# Reading an antibody interface on ThiS

The target is the bacterial thiamine biosynthesis protein ThiS.

Target sequence: MTLTASPSSIQLNGQPYVTSAPDVLALVAELLGKPLRSDGSCASGARLGVAVAVNGVVVPRVQWQGTPVAAGQRIEVVTAKQGG

Starting antibody Fv, numbered sequentially along each chain: VH: EVQLLESGGGLVQPGGSLRLSCAASGFTLSNYAMSWVRQAPGKGLEWVSSILPGGVNTYYADSVKGRFTISRDNSKNTLYLQMNSLRAEDTAVYYCARTNKYSGLTLDHMAVWGQGTTVTVSS VL: QAVLTQPASLSASPGASASLTCTLRSGSDDDDYYIYWYQQKPGSPPQYLLRYYSDSDKQQGSGVPSRFSGSKDASANAGILLISGLQSEDEADYYCMIRHSLSYVFGGGTKLTVL

In silico complex, binder last:
Amino acid sequence: MTLTASPSSIQLNGQPYVTSAPDVLALVAELLGKPLRSDGSCASGARLGVAVAVNGVVVPRVQWQGTPVAAGQRIEVVTAKQGG
Amino acid sequence: EVQLLESGGGLVQPGGSLRLSCAASGFTLSNYAMSWVRQAPGKGLEWVSSILPGGVNTYYADSVKGRFTISRDNSKNTLYLQMNSLRAEDTAVYYCARTNKYSGLTLDHMAVWGQGTTVTVSS
Amino acid sequence: QAVLTQPASLSASPGASASLTCTLRSGSDDDDYYIYWYQQKPGSPPQYLLRYYSDSDKQQGSGVPSRFSGSKDASANAGILLISGLQSEDEADYYCMIRHSLSYVFGGGTKLTVL
Repeated sequence: MTLTASPSSIQLNGQPYVTSAPDVLALVAELLGKPLRSDGSCASGARLGVAVAVNGVVVPRVQWQGTPVAAGQRIEVVTAKQGG
Repeated sequence: EVQLLESGGGLVQPGGSLRLSCAASGFTLSNYAMSWVRQAPGKGLEWVSSILPGGVNTYYADSVKGRFTISRDNSKNTLYLQMNSLRAEDTAVYYCARTNKYSGLTLDHMAVWGQGTTVTVSS
Repeated sequence: QAVLTQPASLSASPGASASLTCTLRSGSDDDDYYIYWYQQKPGSPPQYLLRYYSDSDKQQGSGVPSRFSGSKDASANAGILLISGLQSEDEADYYCMIRHSLSYVFGGGTKLTVL
């Protein structure tokens, strides 16, 4: 039994990507380089313009925590560009 | 003891090529994100390139895109930087660095640095 | 896109405090980034000092004395490295860094002179 998290090999936005994130919340935090609250909002309170789909199914922001990231998944992380 | 040792620097003419190596000891290189950072004489630090664990995701500063390639050889526990089409402004000390993991982040601070290898691009 | 600006030099007396600023120019969301600090002495590679996001989310580098600390000035969109009880060995170049997307941005560095 392994006591440490193992990396998962996924397809992220159509590209191979390796991550140790256990769930979608952790993955999005990793990609943005900032901490997130459990409901998927920024720790600062700023709005996130980010949508996530796992294997073609949209995962609502409040469900990011607890939605697993596992090897072989196709995950899309889409930003709603508001500027810059 | 965790250590990084760069090599492969030297004097090269503009338009030339060099391959830098960074030998890692005391840890398995493929489990970490790794970066190259350079410093021109008398100037500040400039990030050049990073490679994530697994070796597929690579990123480059705009100043080197299309000319430099970061890679690793897991069997030799070694990181590389292939530098092509070198220019005078590429003259610098090149450091390799291990990005330390932080909970939930694969790109965080650079805790382990090598001593650097010097690249001089001059006619 | 993101630019970190640091004053080129700063002087302070032994035993005093130095406050090194690192101003971010990229947008209005200045509380939403980790700021990292590195020290570099002549002829040596940089050494990690600390990172700061907030008072509840910060990290001191291994072996870094507690007289080094980080903070932010939200009104100036700036990270701050405070060095208290200055010692002669604190004379060095200091760089701030942030992560911008999947890349890194360094400030231009501040040369701290202790005299």

Every effect below comes from comparing predicted interfaces, so structures and outcomes alike are computed, not measured.

## CDR-L3 and neighbouring loops

Q: What does light-chain L102->M do in CDR-L3?

A: This mutant is expected to be a stronger binder and becomes the reference, the design that subsequent mutants build on and are compared with. Leucine only grazes target L31, whereas methionine rests against it. The longer, flexible side chain probably reaches this helix residue more easily.

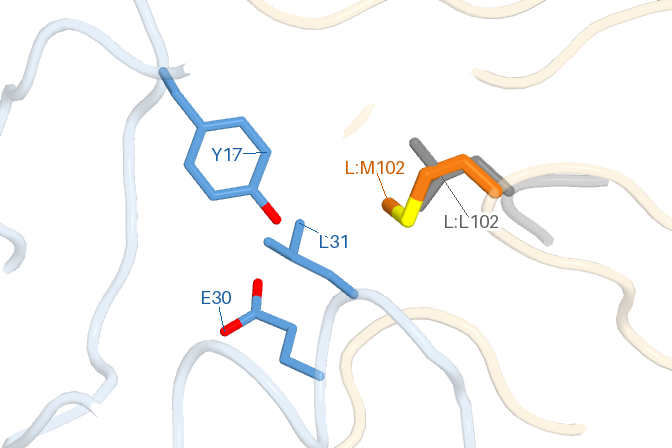
Light-chain L102->M near target Y17, E30 and L31, with the old side chain gray, the new one orange and target residues blue. The close-ups each come from a single predicted structure, whose polar contacts are dashed; the text follows the consensus of the predictions, so the two can differ.

Q: How about light-chain Y53->F/R99->K/S101->V, spanning CDR-L2 and CDR-L3?

A: A far weaker binder is expected, so the reference stays. Phenylalanine lacks the hydroxyl with which light-chain Y53 hydrogen-bonds to the target S44 backbone. Lysine lacks the guanidinium of light-chain R99, a residue that bonds to the backbone of target E30 and L31. Valine adds branching beside target L31 and L32. The mutant cannot be placed reliably, leaving its contacts unknown.

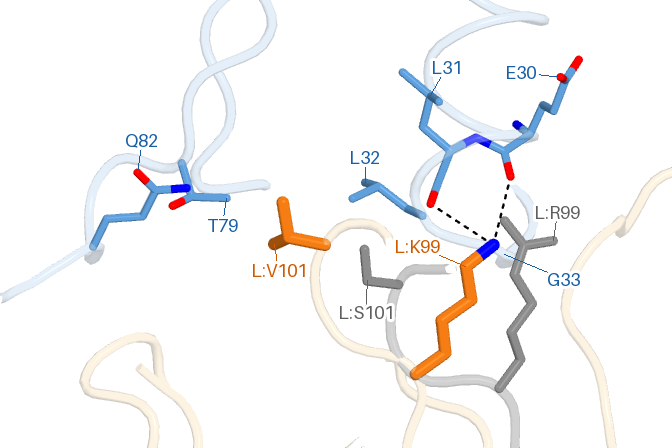
Light-chain R99->K/S101->V near target E30, L31, L32 and G33.

Q: What if heavy-chain G104->Y in CDR-H3 accompanies light-chain D32->N/R99->W?

A: The prediction is a much weaker binder. Asparagine removes the charge behind the salt bridge from light-chain D32, in CDR-L1, to target K34. Tryptophan replaces the backbone-binding arginine, and tyrosine adds bulk where glycine brushes target E30. Any of these could matter, but there is no trustworthy model of the complex to inspect.

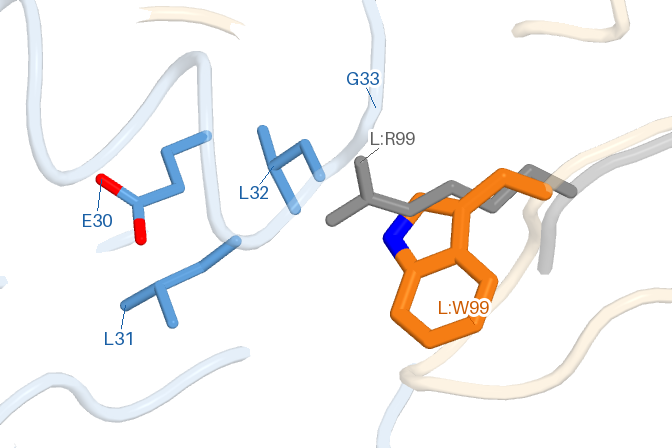
Light-chain R99->W beside target E30 through G33.

Q: How does light-chain H100->E/S101->G fare?

A: It is expected to be a stronger binder, and both changes are kept. The contacts do not explain why. Neither residue at light-chain 100 engages the target steadily, position 101 still only skims target L31 and L32, and light-chain Y53 loses its bond to the target S44 backbone.

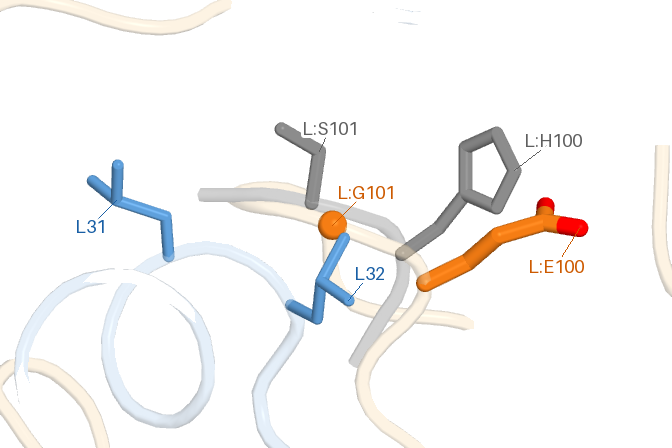
Light-chain H100->E/S101->G with target L31 and L32.

## The heavy-chain loops and light-chain position 101

Q: Does heavy-chain Y102->K in CDR-H3 make a difference?

A: Yes, a stronger binder is predicted, and this becomes the reference. Neither tyrosine nor lysine holds a lasting contact with the target, but light-chain G101 gains a backbone-to-backbone hydrogen bond with target L32. The effect may therefore be indirect, through how the loops settle together.

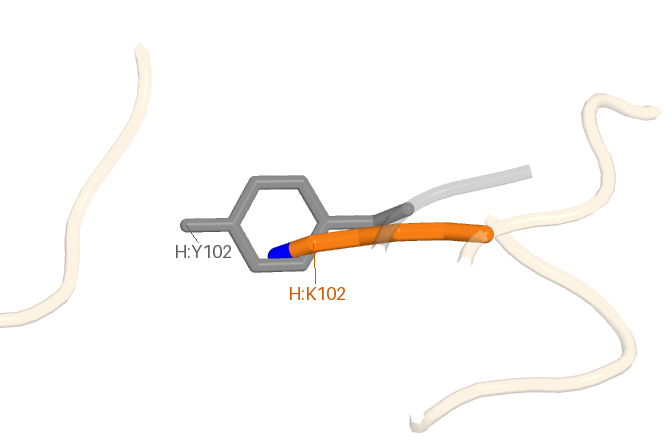
Heavy-chain Y102->K, with no target residue close enough to draw.

Q: What follows from heavy-chain N57->D in CDR-H2 plus light-chain G101->M?

A: The pair is expected to make a far weaker binder. Heavy-chain N57 bonds to the backbone of target P16 and lies against target Y17, while aspartate hardly engages that strand, plausibly because its side chain cannot donate a hydrogen bond. Methionine trades the backbone bond to target L32 for side-chain packing. Light-chain D32 also loses its bonds to the backbone of target A43 and S44.

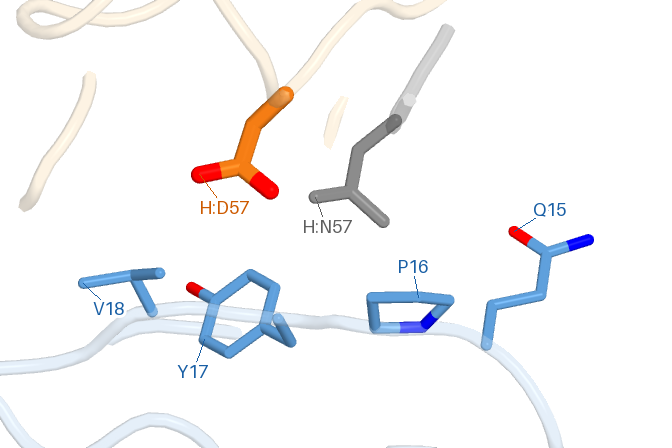
Heavy-chain N57->D along target Q15, P16, Y17 and V18.

Q: And heavy-chain L52->Y/G104->Q, in CDR-H2 and CDR-H3?

A: Here too, the expected binder is much weaker. Heavy-chain L52 sits against target Y17 and heavy-chain G104 brushes target E30, but neither replacement finds a steady partner. The antibody shifts, and the hydrogen bond from heavy-chain N57 moves along the target backbone from P16 to V18.

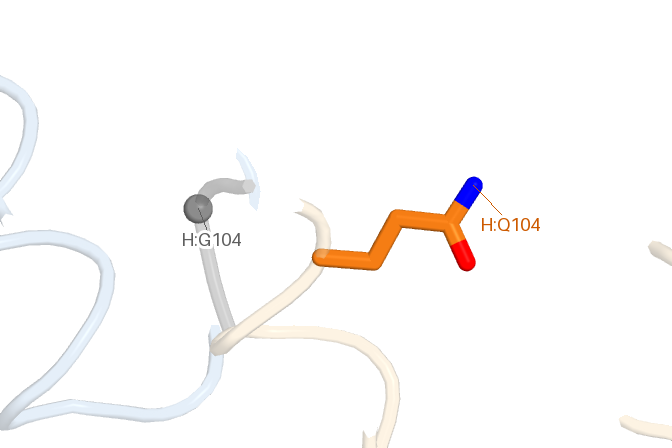
Heavy-chain G104->Q, with the old binder laid onto the new pose and no target residue close enough to draw.

Q: What does heavy-chain L52->Y do alone?

A: It is enough to give a far weaker predicted binder. Tyrosine still meets target Y17, but heavy-chain N57 loses its bond to target P16, and light-chain D29 and D32 lose their packing against target S44 and C42, respectively. The larger ring may fit only at the expense of contacts elsewhere.

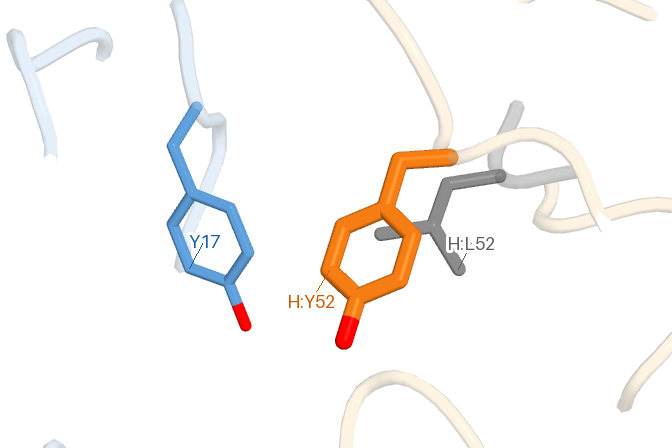
Heavy-chain L52->Y beside target Y17.

Q: What happens with light-chain G101->R?

A: This mutant is expected to be a weaker binder. Arginine leans on target L32 but gives up glycine's backbone bond to it. Light-chain Y53 gains contacts with target A43 and S44, while light-chain D32 loses its bonds to their backbone. A close main-chain approach seems more useful at light-chain 101 than added bulk.

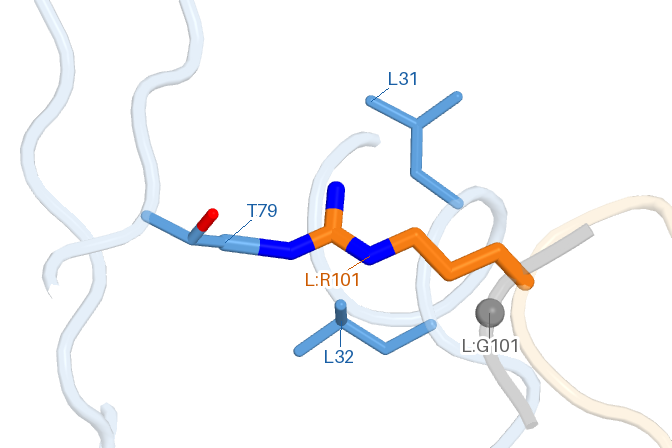
Light-chain G101->R near target L31, L32 and T79.

Q: Where does heavy-chain G55->R/L105->Y with light-chain D29->S lead?

A: It leads to a stronger expected binder, and all three changes enter the reference. In CDR-H3, heavy-chain L105 contacts target G33, whereas tyrosine lies against target P7, and aromatic rings often pair well with proline. Heavy-chain 55 in CDR-H2 has no stable contact before or after, and serine in CDR-L1 loosens the contact with target S44. The tyrosine is a plausible contributor, but its effect is not isolated.

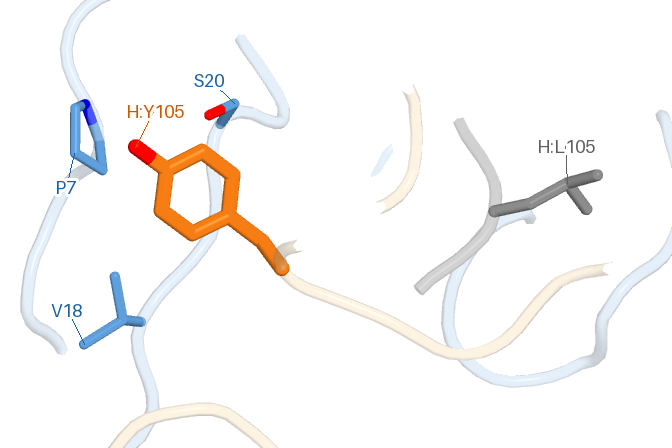
Heavy-chain L105->Y near target P7, V18 and S20, with the old binder laid onto the new pose.

## Around the end of the target helix

Q: What comes of heavy-chain M110->L with light-chain G101->F/M102->P?

A: The result is expected to be a much weaker binder. Phenylalanine meets target L31, but the backbone bond to target L32 disappears, and proline does not keep methionine's contact with target L31. The antibody repositions, and light-chain R99 loses its bond to target E30. Removing a flexible glycine and adding a rigid proline may reshape CDR-L3. Heavy-chain 110, in CDR-H3, makes no consistent contact either way.

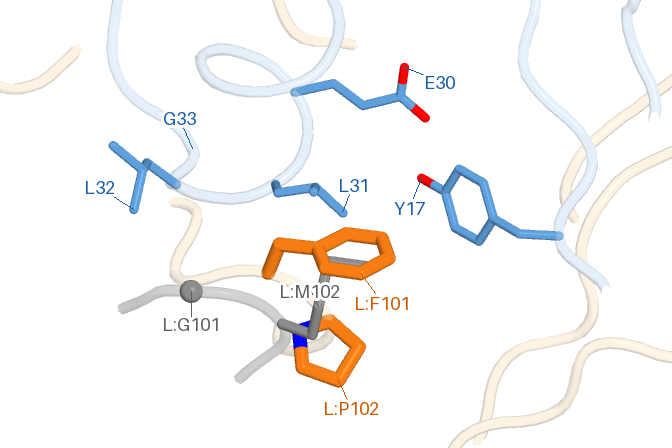
Light-chain G101->F/M102->P near target Y17 and E30 through G33.

Q: How does heavy-chain L52->D/V56->I with light-chain R99->E compare?

A: A far weaker binder is predicted. Aspartate gives up leucine's contact with target Y17, and heavy-chain 56 moves from target Q15 to P16 as the binding orientation changes. Glutamate still touches target G33 but cannot donate arginine's hydrogen bond to the target E30 backbone, and its charge may repel that acidic residue.

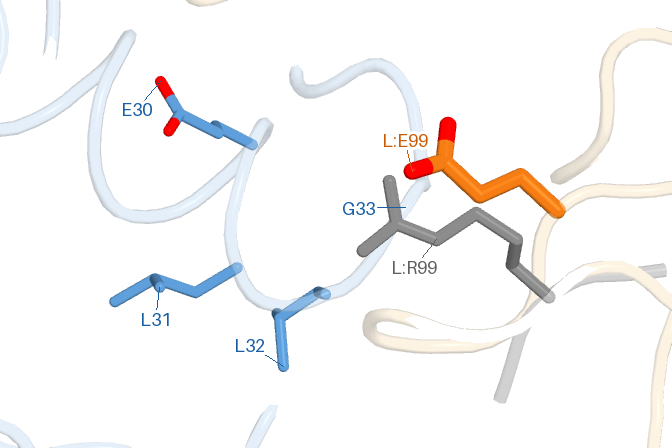
Light-chain R99->E with target E30 through G33.

Q: What about light-chain R99->K by itself?

A: This is expected to be a far weaker binder. Lysine keeps the positive charge, the bond to the target E30 backbone and the packing against target G33, so the contacts leave the drop unexplained. Arginine's flat guanidinium group may offer a geometry that lysine's amine cannot match.

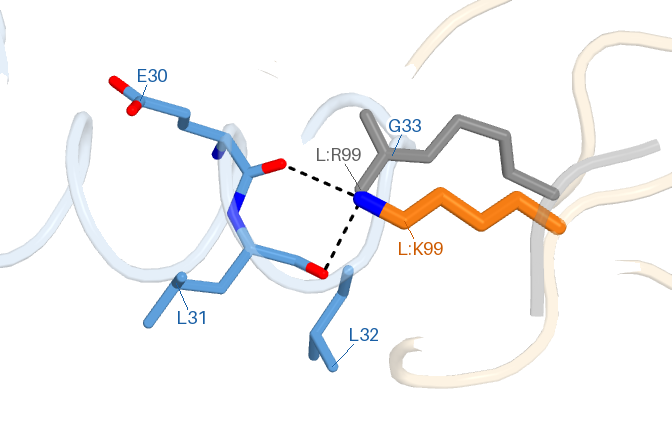
Light-chain R99->K beside target E30 through G33.

Q: What is the effect of heavy-chain K102->T with light-chain G101->M/M102->H?

A: The expected outcome is a much weaker binder. Light-chain M101 keeps the backbone bond to target L32 and adds packing there, but histidine at light-chain 102 only grazes target L31. Losing that hydrophobic contact may contribute. So may the threonine: heavy-chain 102 still has no steady contact, yet changing it alone matters in the earlier mutant.

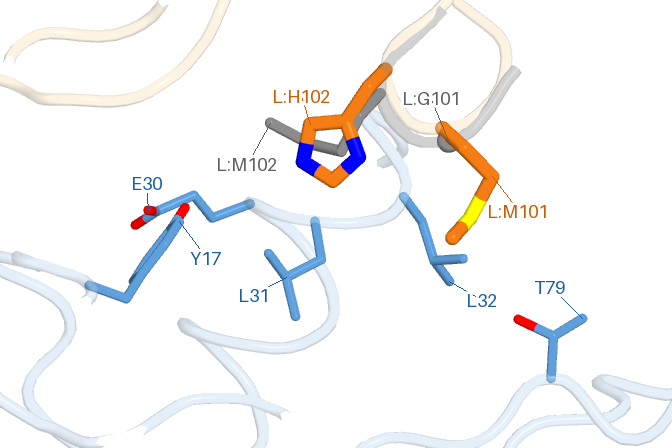
Light-chain G101->M/M102->H near target Y17, E30, L31 and L32.

Q: How does light-chain R99->L turn out?

A: It is predicted to be a far weaker binder. Leucine preserves the contact with target G33, but its nonpolar side chain cannot hydrogen-bond to the target E30 backbone. Heavy-chain Y105 picks up target A29 and K34, and heavy-chain T106 bonds to target E30, apparently without making up the loss.

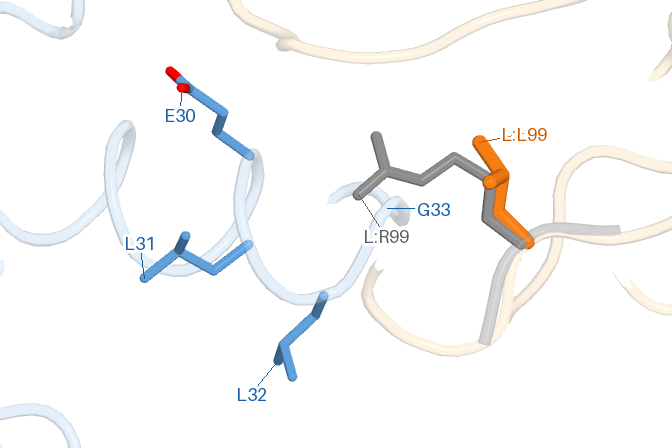
Light-chain R99->L next to target E30 through G33.

## The whole interface

The best design carries heavy-chain G55->R/Y102->K/L105->Y and light-chain D29->S/H100->E/S101->G/L102->M. It is expected to be a far stronger binder than the start, and its interface is modelled with confidence.

Final sequence: VH: EVQLLESGGGLVQPGGSLRLSCAASGFTLSNYAMSWVRQAPGKGLEWVSSILPGRVNTYYADSVKGRFTISRDNSKNTLYLQMNSLRAEDTAVYYCARTNKKSGYTLDHMAVWGQGTTVTVSS VL: QAVLTQPASLSASPGASASLTCTLRSGSSDDDYYIYWYQQKPGSPPQYLLRYYSDSDKQQGSGVPSRFSGSKDASANAGILLISGLQSEDEADYYCMIREGMSYVFGGGTKLTVL

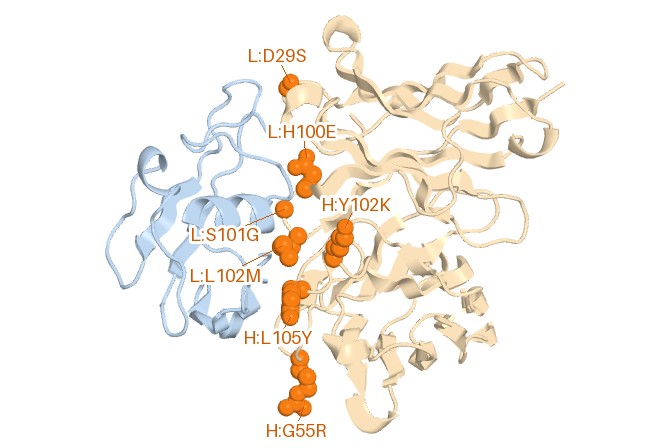
The final complex, with the target pale blue, the binder pale orange and side chains that differ from the start as orange spheres.

The predictions favor a binder whose CDR-L3 fits closely around the end of the target helix. That means arginine at light-chain 99 for target G33 and the E30 backbone, glycine at light-chain 101 beside the target L32 backbone, and a flexible, hydrophobic methionine at light-chain 102 for target L31.

Along the target strand, they favor leucine at heavy-chain 52 against target Y17 and probably a hydrogen-bond donor at heavy-chain 57 for target P16. Light-chain D32 holds target C42 through S44, while light-chain Y33, Y34 and Y53 cover target K34 and P35. Lysine is preferred to tyrosine at heavy-chain 102, and heavy-chain Y105 on target P7 is supported only as part of a combination.

The changes to avoid are replacing light-chain R99, even with lysine, enlarging light-chain G101, and putting tyrosine at heavy-chain 52. In these models, new side-chain packing generally fails to compensate for a lost hydrogen bond to the target's backbone.